A binder for this site has to cover a mixed surface, where β-strands and a nearby stretch of loop and helix set greasy side chains among hydroxyls, amides and charges. The chemical problem is to bury the first kind without stranding the second away from water. The target is the bacterial UPF0237 protein CLMAG_52850, and the binder is a helical minibinder of 91 residues.

Target: MKSFVTVLGNDKVGIIHEVTSVLSKNNVNILDINQTLLEGYFTMVMLVDLSKMEIDFTELKDKLESKANEIEVSIKIQRADIFNSMYKI

Starting binder: MRKEIMKQMIKLLRIAKKHPGISKEVAKIAEKKLEELEKIEEEEEEEGEDEDDEEELFYEIFLFFYLLMKKYGPEFEKFFLKMLKLLIKLQ

In silico complex, binder last:
């Protein structure tokens, strides 16, 4: 099962580290990562593989929301299957 | 401001749906997101009830434009940037 993780917020040190730490601790593999900085807005979209994840999707979503609050950014995780015709792995 | 942002997202989706450069499969995704957003706009007019569901849809629409730019290249960059600015205003 694949999902997109979207991170949005004011640019600051450590955003990528903090988000990817949550993913790696839960055995979530990153398949693709794209980061854009536009007029000071940090935007990152990651395609991730949840097939070996040790927790369920709701638990991962909750962990990402908690991290988002801690570092004051927005983090959303959404299933990728509705977009299958728009990306290649 | 939230309602105005939704109207601008609807406008962008209508343009994307009718764009001659995208496949039928991609146009169907745009149509589905457009229908979902139009339904929420109507409900917002009545009382604006499910803020979390609305936010999830806004990020799906953002992802649609992100992927549109990635798949079809720079001619869609301006639409992605407009969508990004709208999403940031909702923060």
């Amino acid at each position: 099962m694949k999902s997109f993780v979207t991170v949005l917020g004011n640019d600051k040190v450590g955003i990528i580290h903090e988000v990817t730490s949550v993913l790696s601790k839960n055995n979530v593999n990153i398949l693709d990562i794209n980061q854009t900085l536009l007029e000071g807005y940090f935007t990152m979209v990651m395609l991730v593989d949840l097939s070996k994840m040790e927790i369920d999707f709701t638990e991962l979503k909750d962990k990402l929301e908690s991290k988002a609050n801690e570092i004051e950014v927005s983090i959303k995780i959404q299933r990728a299957d509705i977009f299958n015709s728009m990306y290649k792995i | 401001m939230r309602k105005e942002i939704m109207k601008q997202m609807i406008k962008l989706l209508r343009i994307a749906k009718k764009h001659p450069g995208i496949s039928k499969e991609v146009a169907k995704i745009a149509e589905k997101k457009l229908e979902e957003l139009e339904k929420i706009e109507e409900e917002e007019e009545e009382e604006g009830e499910d803020e979390d569901d609305e936010e999830e849809l806004f990020y799906e629409i953002f992802l649609f434009f992100y992927l549109l730019m990635k798949k079809y290249g720079p001619e869609f960059e301006k639409f992605f940037l407009k969508m990004l600015k709208l999403l940031i205003k909702l923060q």

All structures and changes in binding described here come from computation, not experiment. Each variant is built on the baseline, the best design so far, and compared with it. Mutations are always in the binder.

## Variant 1: positions 59 and 66

With phenylalanine in place of both Tyr59 and Tyr66, in helix 3, the modelled interface improves. Position 59 gives up a hydrogen bond to the target's Ser74, stays against Thr6 and Lys76, and adds Leu8. Position 66 loses its hydrogen bond to the target's Asn34 but still covers that residue and Val45.

A buried hydroxyl must repay the cost of leaving water, and these bonds may not have done so, though the two mutations cannot be judged separately. Both are carried forward.

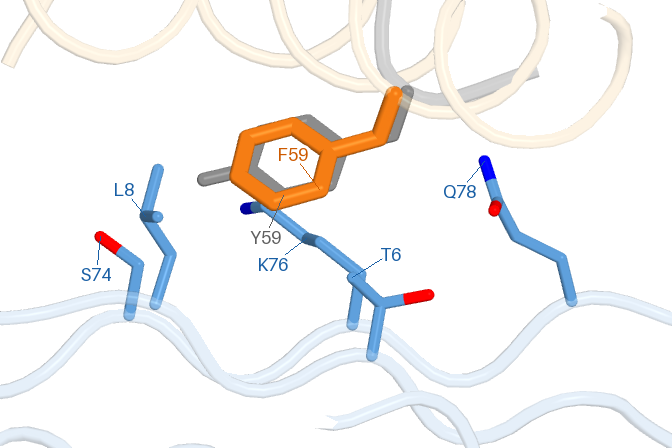
Phenylalanine (orange) in place of Tyr59 (gray), with target residues Thr6, Leu8, Ser74 and Lys76 (blue). In every panel, a dashed line is a polar contact in that particular model; a bond that most other predictions lack is treated as absent in the text.

## Variant 2: positions 26 and 52

Aspartate in place of Val26 and glutamate in place of Asp52 leave predicted binding about the same. Asp26, in helix 2, keeps valine's contact with the target's Met86 and adds a hydrogen bond to Ser85. Glu52, however, brings its negative charge near the target's Glu65. Gain and repulsion may cancel, or both may be minor. The baseline stands.

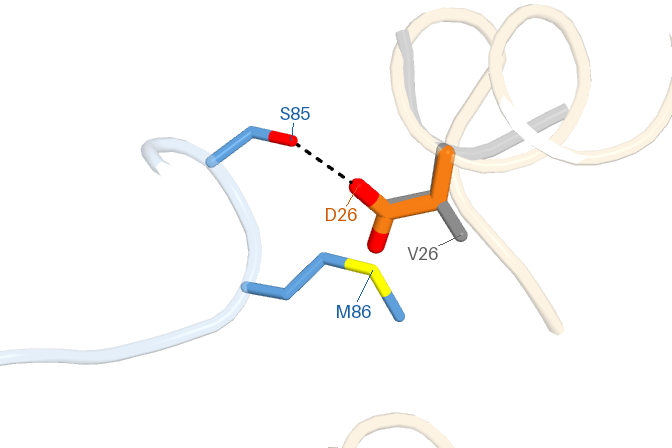
Aspartate in place of Val26, with the target's Ser85 and Met86.

## Variant 3: positions 25 and 56

This variant has aspartate in place of both Glu25 and Glu56, and the model finds little difference. Position 25 only grazes the target's Ser85 at either length. Asp56 preserves the salt bridge to the target's Lys61 and the hydrogen bond to the Gln78 backbone, and also pairs with Lys76. The extra ion pair brings no evident benefit, and neither mutation is kept.

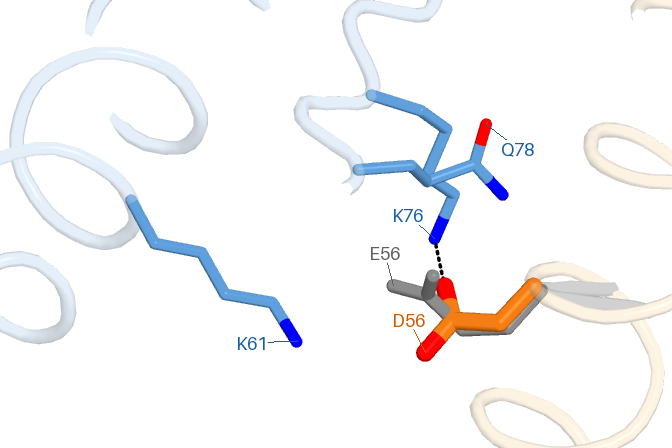
Aspartate in place of Glu56, with the target's Lys61, Lys76 and Gln78.

## Variant 4: positions 56 and 64

Aspartate in place of Glu56, now with tyrosine in place of Phe64, leaves the modelled interface no better or worse. Asp56 trades the target's Lys61 for Lys76, while Tyr64 lies against the target's Phe83 and Met86 as phenylalanine did. The acid seems able to use either lysine. The baseline is unchanged.

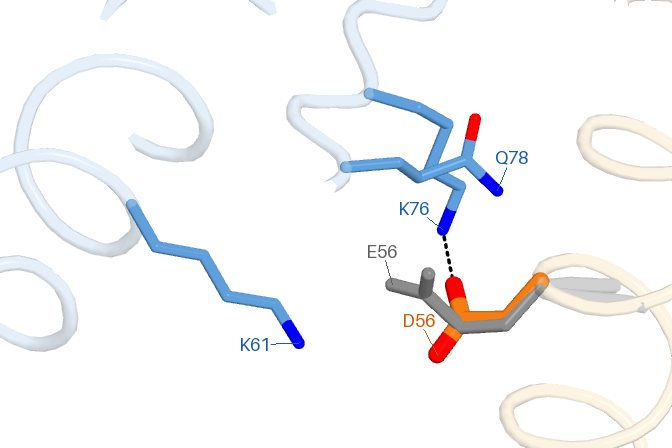
Aspartate in place of Glu56, shown with Lys61, Lys76 and Gln78 of the target.

## Variant 5: positions 63 and 80

A binder with alanine in place of Leu63 and leucine in place of Phe80 is less likely to bind, by the model. Leu63 spans the target's Phe4 and Phe83, whereas alanine reaches only Phe83. Leu80, in helix 4, gains a contact with the target's Leu38, but the binder's Lys71 lets go of Ser85 and Met86. A gap in the hydrophobic packing at 63 is a plausible cause, although the change at 80 may contribute. Both are discarded.

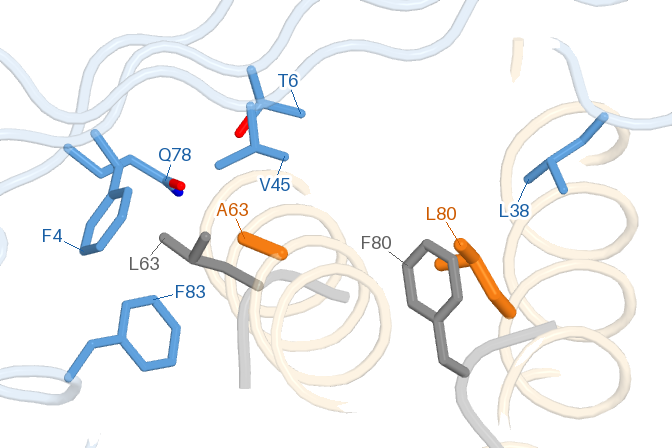
Alanine in place of Leu63 and leucine in place of Phe80, with the target's Phe4, Leu38 and Phe83.

## Variant 6: positions 84 and 88

Isoleucine in place of Leu84 and methionine in place of Ile88 produce no clear change in predicted binding. Ile84 adds the target's Leu8 and Tyr41 to its contacts with Leu38 and Thr43, and Met88 extends past Tyr41 to Leu8 and Gly9. Touching more residues need not mean a better fit, and the baseline remains.

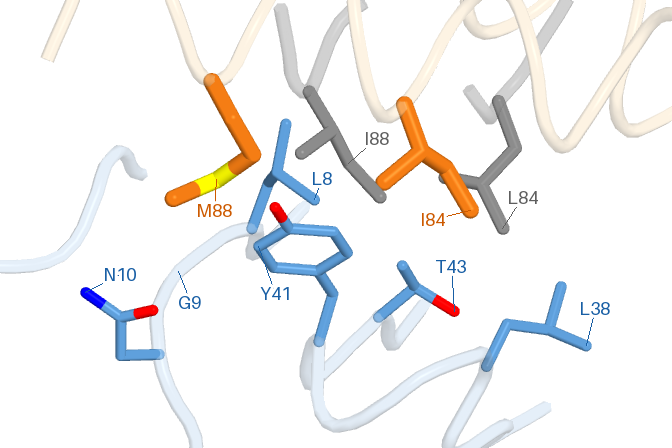
Isoleucine in place of Leu84 and methionine in place of Ile88, with the target's Leu8, Gly9, Leu38, Tyr41 and Thr43.

## Variant 7: positions 64 and 66

The modelled interface deteriorates with leucine in place of Phe64 and serine in place of Phe66. Leu64 still meets the target's Phe83 and Met86. Serine, by contrast, leaves the target's Asn34 and scarcely reaches Val45, and the binder's Lys70 loses its hydrogen bond to Asn34. This suggests that bulk at 66 both covers the strands and steadies a neighbouring polar contact. The pair is dropped.

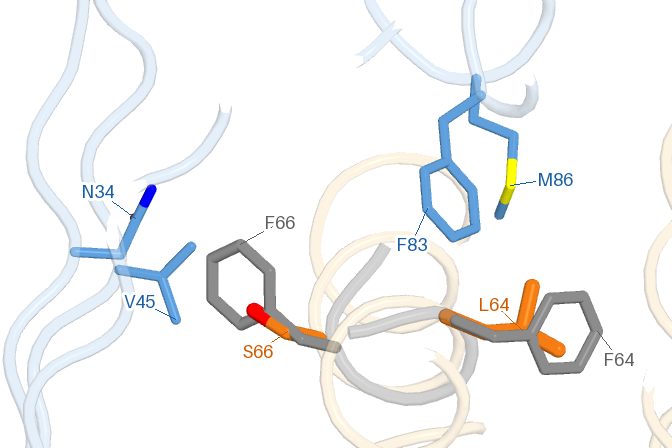
Leucine in place of Phe64 and serine in place of Phe66, with the target's Asn34, Val45, Phe83 and Met86.

## Variant 8: positions 77 and 87

With lysine in place of Glu77 and tyrosine in place of Leu87, both in helix 4, the design is more likely to bind, by the model. Leu87 touched only the target's Leu8. The tyrosine rests against Leu8, Tyr41 and Ser74, and forms hydrogen bonds to both Ser74 and the Leu8 backbone.

A ring that adds packing while satisfying its hydroxyl is the likelier source of the gain. Position 77 has no lasting contact before or after, but its charge reversal could act indirectly. This variant becomes the baseline.

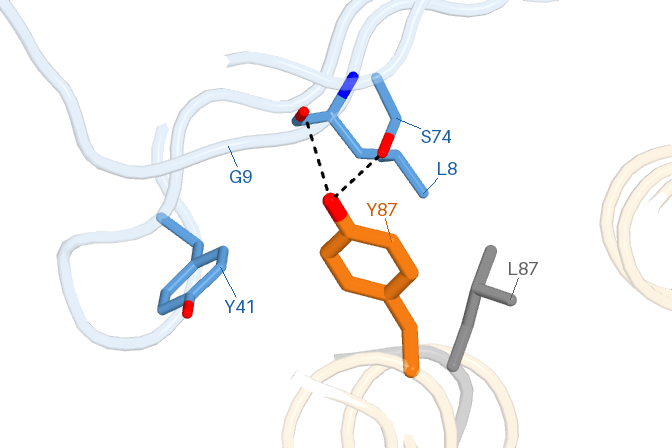
Tyrosine in place of Leu87, with the target's Leu8, Tyr41 and Ser74.

## Variant 9: positions 60 and 88

Leucine in place of Glu60, together with methionine in place of Ile88, makes binding much less likely, by the model. Glu60 only skims the target's Gln78 and Phe83, while leucine presses against both and Ile82. Met88 adds the target's Gly9. Meanwhile, the binder's Ile29 loses Phe83, Leu67 loses Met86, and Glu56 loses Lys61.

Since Met88 was tolerated in variant 6, on an earlier baseline, suspicion falls on Leu60, which may disturb the packing around the target's Phe83. Neither is retained.

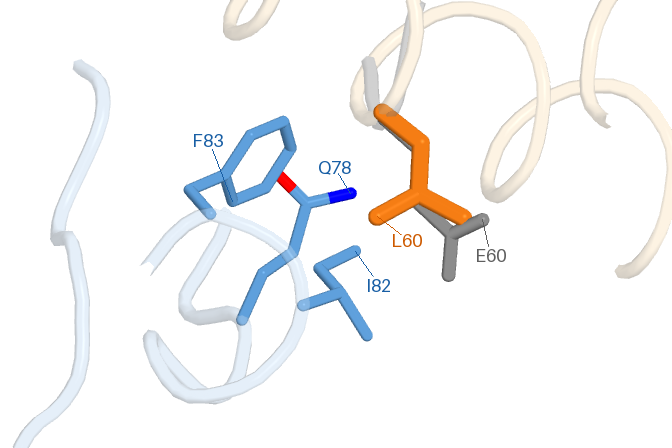
Leucine in place of Glu60, with the target's Gln78, Ile82 and Phe83.

## Variant 10: positions 60 and 67

When leucine in place of Glu60 is paired with phenylalanine in place of Leu67, the modelled interface deteriorates sharply. Leu67 sits among the target's Phe4, Phe83 and Met86. The larger ring keeps the first two but exchanges Met86 for the target's Tyr87. Leu60 makes the same contacts as in variant 9, and the binder's Glu56 loses both Lys61 and Gln78. Either mutation could be crowding this patch, and the baseline stands.

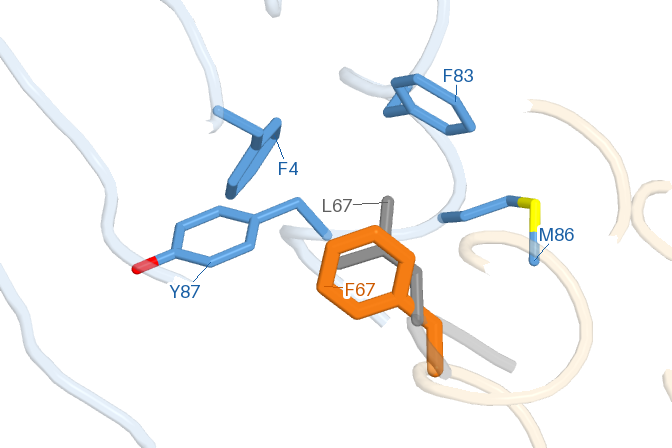
Phenylalanine in place of Leu67, with the target's Phe4, Phe83, Met86 and Tyr87.

## Variant 11: positions 67 and 88

Phenylalanine in place of Leu67 with methionine in place of Ile88 gives a design far less likely to bind, by the model. Phe67 again swaps the target's Met86 for its Tyr87, and Met88 touches Gly9 and Tyr41. In helix 2 of the binder, Val26 parts from the target's Met86 and Ile29 from Phe83. With Glu60 intact, Phe67 looks capable of unsettling this region. The variant is set aside.

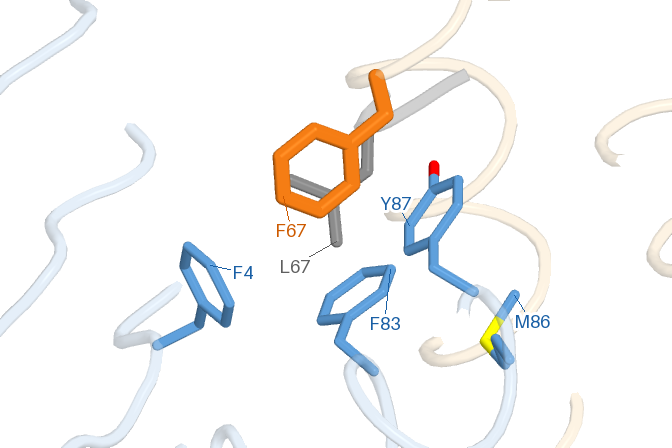
Phenylalanine in place of Leu67, beside Phe4, Phe83, Met86 and Tyr87 of the target.

## Variant 12: positions 62 and 67

Here leucine in place of Phe62 accompanies phenylalanine in place of Leu67, and the modelled interface deteriorates greatly. Phe62 covered the target's Thr6 and Leu8, but leucine only brushes Leu8, and the binder's Phe59 also loses Thr6. Phe67 keeps all of leucine's partners and adds the target's Tyr87, yet the binder's Ile29 again loses Phe83. Thinner cover on the strands may compound a poor fit at 67. Neither mutation is adopted.

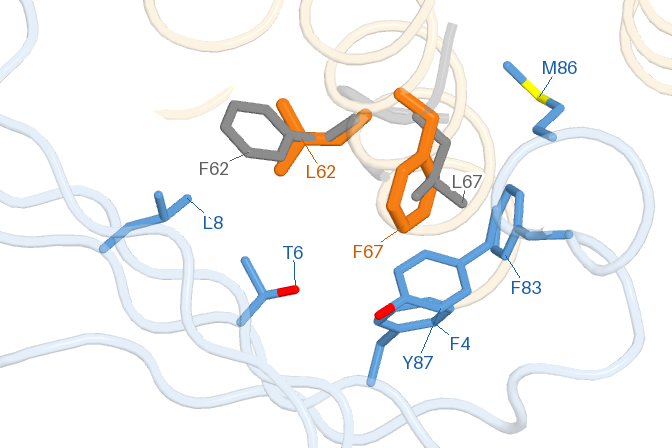
Leucine in place of Phe62 and phenylalanine in place of Leu67, with the target's Phe4, Thr6, Leu8, Phe83, Met86 and Tyr87.

## Variant 13: positions 5 and 67

With serine in place of Ile5 and phenylalanine in place of Leu67, binding is much less likely, by the model. Position 5, in helix 1, makes no stable contact with the target, though serine could loosen the binder's own fold. Phe67 has the same partners as in variant 12, while the binder's Val26 and Ile29 lose Met86 and Phe83, respectively.

Phe67 has now fared badly alongside four different mutations. It is never tested alone, but the simplest reading is that a rigid ring fits this space poorly. The baseline keeps Ile5 and Leu67.

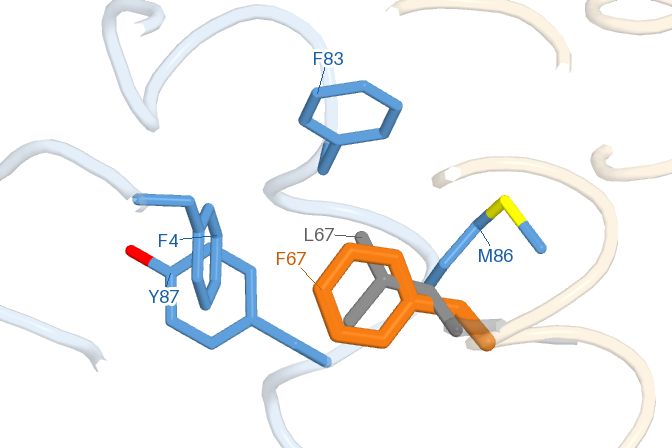
Phenylalanine in place of Leu67, shown against the target's Phe4, Phe83, Met86 and Tyr87.

## Variant 14: positions 66 and 70

Tyrosine in place of Phe66 and arginine in place of Lys70 leave the modelled interface essentially level. Tyr66 retains the target's Val45 but not Asn34, and Arg70 preserves the hydrogen bond to Asn34 while lying less closely against it. Position 66 appears to accept either ring, which hints that position 59 mattered more in variant 1. Nothing is carried forward.

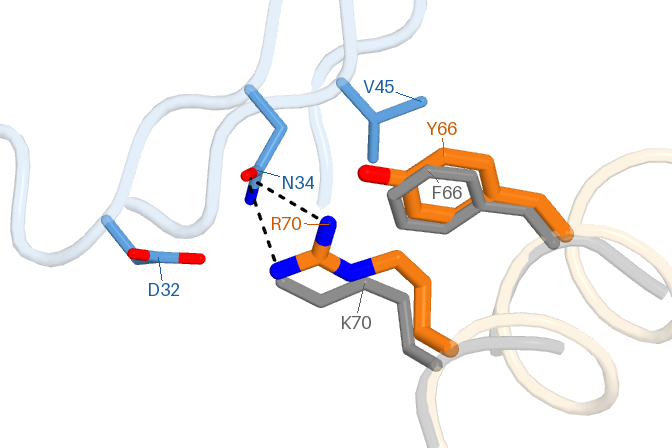
Tyrosine in place of Phe66 and arginine in place of Lys70, with the target's Asn34 and Val45.

## Variant 15: positions 26 and 80

Leucine in place of Val26 and glutamine in place of Phe80 make the design less likely to bind, by the model. In this baseline Phe80 covers the target's Leu38 and Thr43, whereas polar glutamine hardly meets Leu38. Leu26 stays on the target's Met86, but the binder's Lys71 loses that residue and Ile29 loses Phe83. Lost hydrophobic cover at 80 or added bulk at 26 could explain the result. Both are rejected.

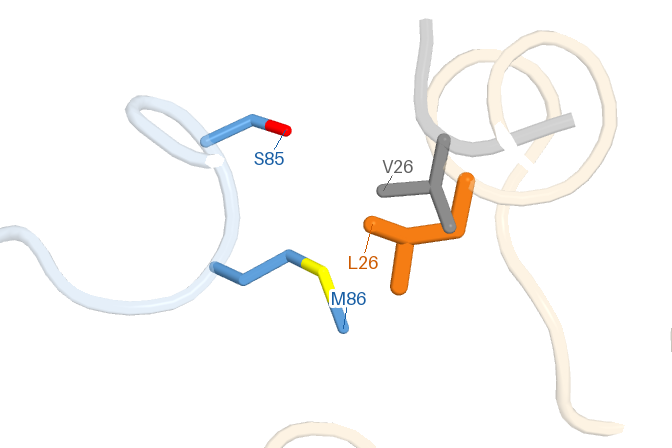
Leucine in place of Val26, with the target's Ser85 and Met86.

## Variant 16: positions 63 and 67

With isoleucine in place of Leu63 and arginine in place of Leu67, the modelled interface deteriorates severely. Arg67 forms a salt bridge with the target's Asp32 and touches Phe4 and Ile89, but abandons Phe83 and Met86. Ile63 gains the target's Val45 and Met86 while also leaving Phe83, and the binder's Val26 and Ile29 both lose Met86. The ion pair seems a poor exchange for a disrupted hydrophobic cluster. The baseline stays.

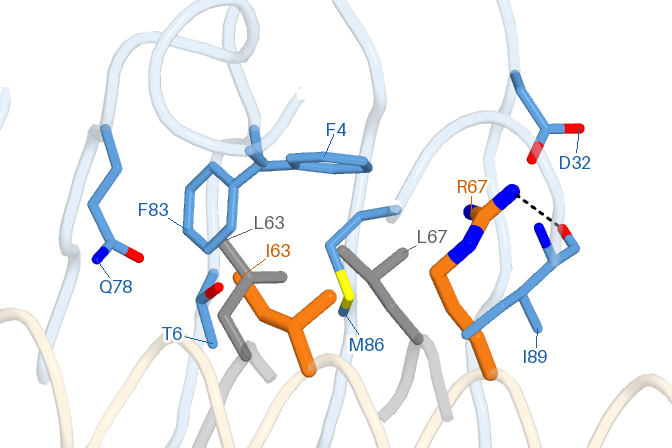
Isoleucine in place of Leu63 and arginine in place of Leu67, with the target's Phe4, Asp32, Phe83, Met86 and Ile89.

## Variant 17: positions 66 and 67

Leucine in place of Phe66 and proline in place of Leu67 yield a design far less likely to bind, by the model. The binder shifts on the target. Leu66 only grazes the target's Leu38 and Val45, and Pro67 holds no lasting contact. Proline cannot donate a backbone hydrogen bond, so it probably distorts helix 3 besides vacating leucine's place. Neither mutation is kept.

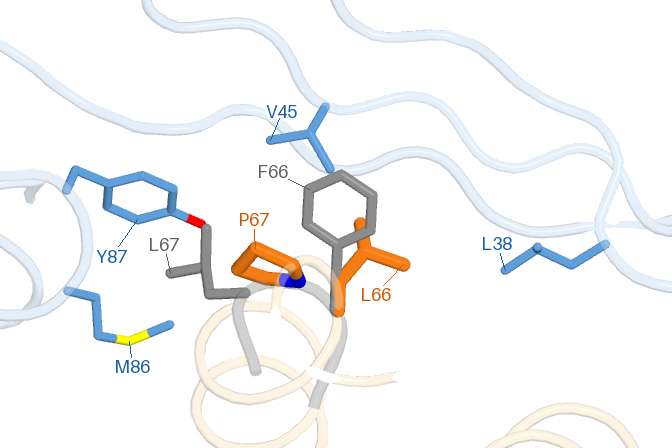
Leucine in place of Phe66 and proline in place of Leu67, with the old binder laid onto the new pose and the target's Leu38, Val45, Met86 and Tyr87.

## The resulting design

The best design overall is variant 8, which carries Phe59, Phe66, Lys77 and Tyr87. It is more likely to bind than the starting design, by the model, and its interface is predicted with confidence.

Final binder: MRKEIMKQMIKLLRIAKKHPGISKEVAKIAEKKLEELEKIEEEEEEEGEDEDDEEELFFEIFLFFFLLMKKYGPEFKKFFLKMLKLYIKLQ

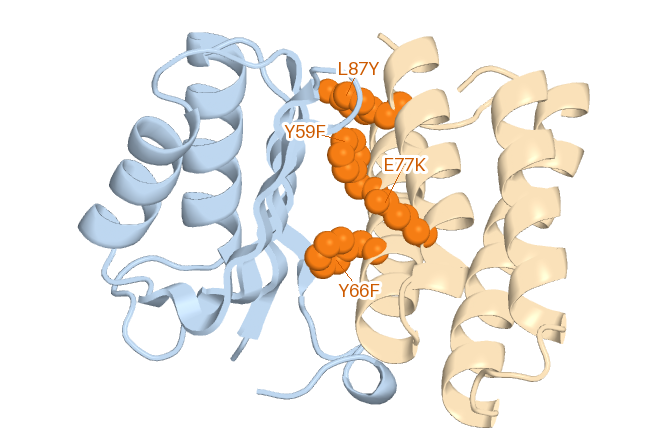
The whole final complex, with the target pale blue, the binder pale orange and the side chains that differ from the start as orange spheres.

## What the target wants

The predictions favor a closely fitted hydrophobic face on helix 3. Leucines at binder positions 63 and 67 suit the patch formed by the target's Phe4, Phe83 and Met86, supported by the binder's Val26, Ile29 and Phe64. On the strands, they favor phenylalanine at 59 and 62 over the target's Thr6 and Leu8, an aromatic ring at 66 over Val45, and phenylalanine at 80 against Leu38.

Polar groups are favored where they have partners: tyrosine at binder position 87 for the target's Ser74 and Leu8 backbone, lysine or arginine at 70 for Asn34, and either acid at 56 for the nearby lysines.

Although every mutation was tested in a pair, the predictions argue against a ring, a charge or proline at 67, small side chains at 63 or 66, leucine at 60, and probably glutamine at 80. They give little reason to pursue extra contacts that disturb the packing around the target's Phe83 and Met86.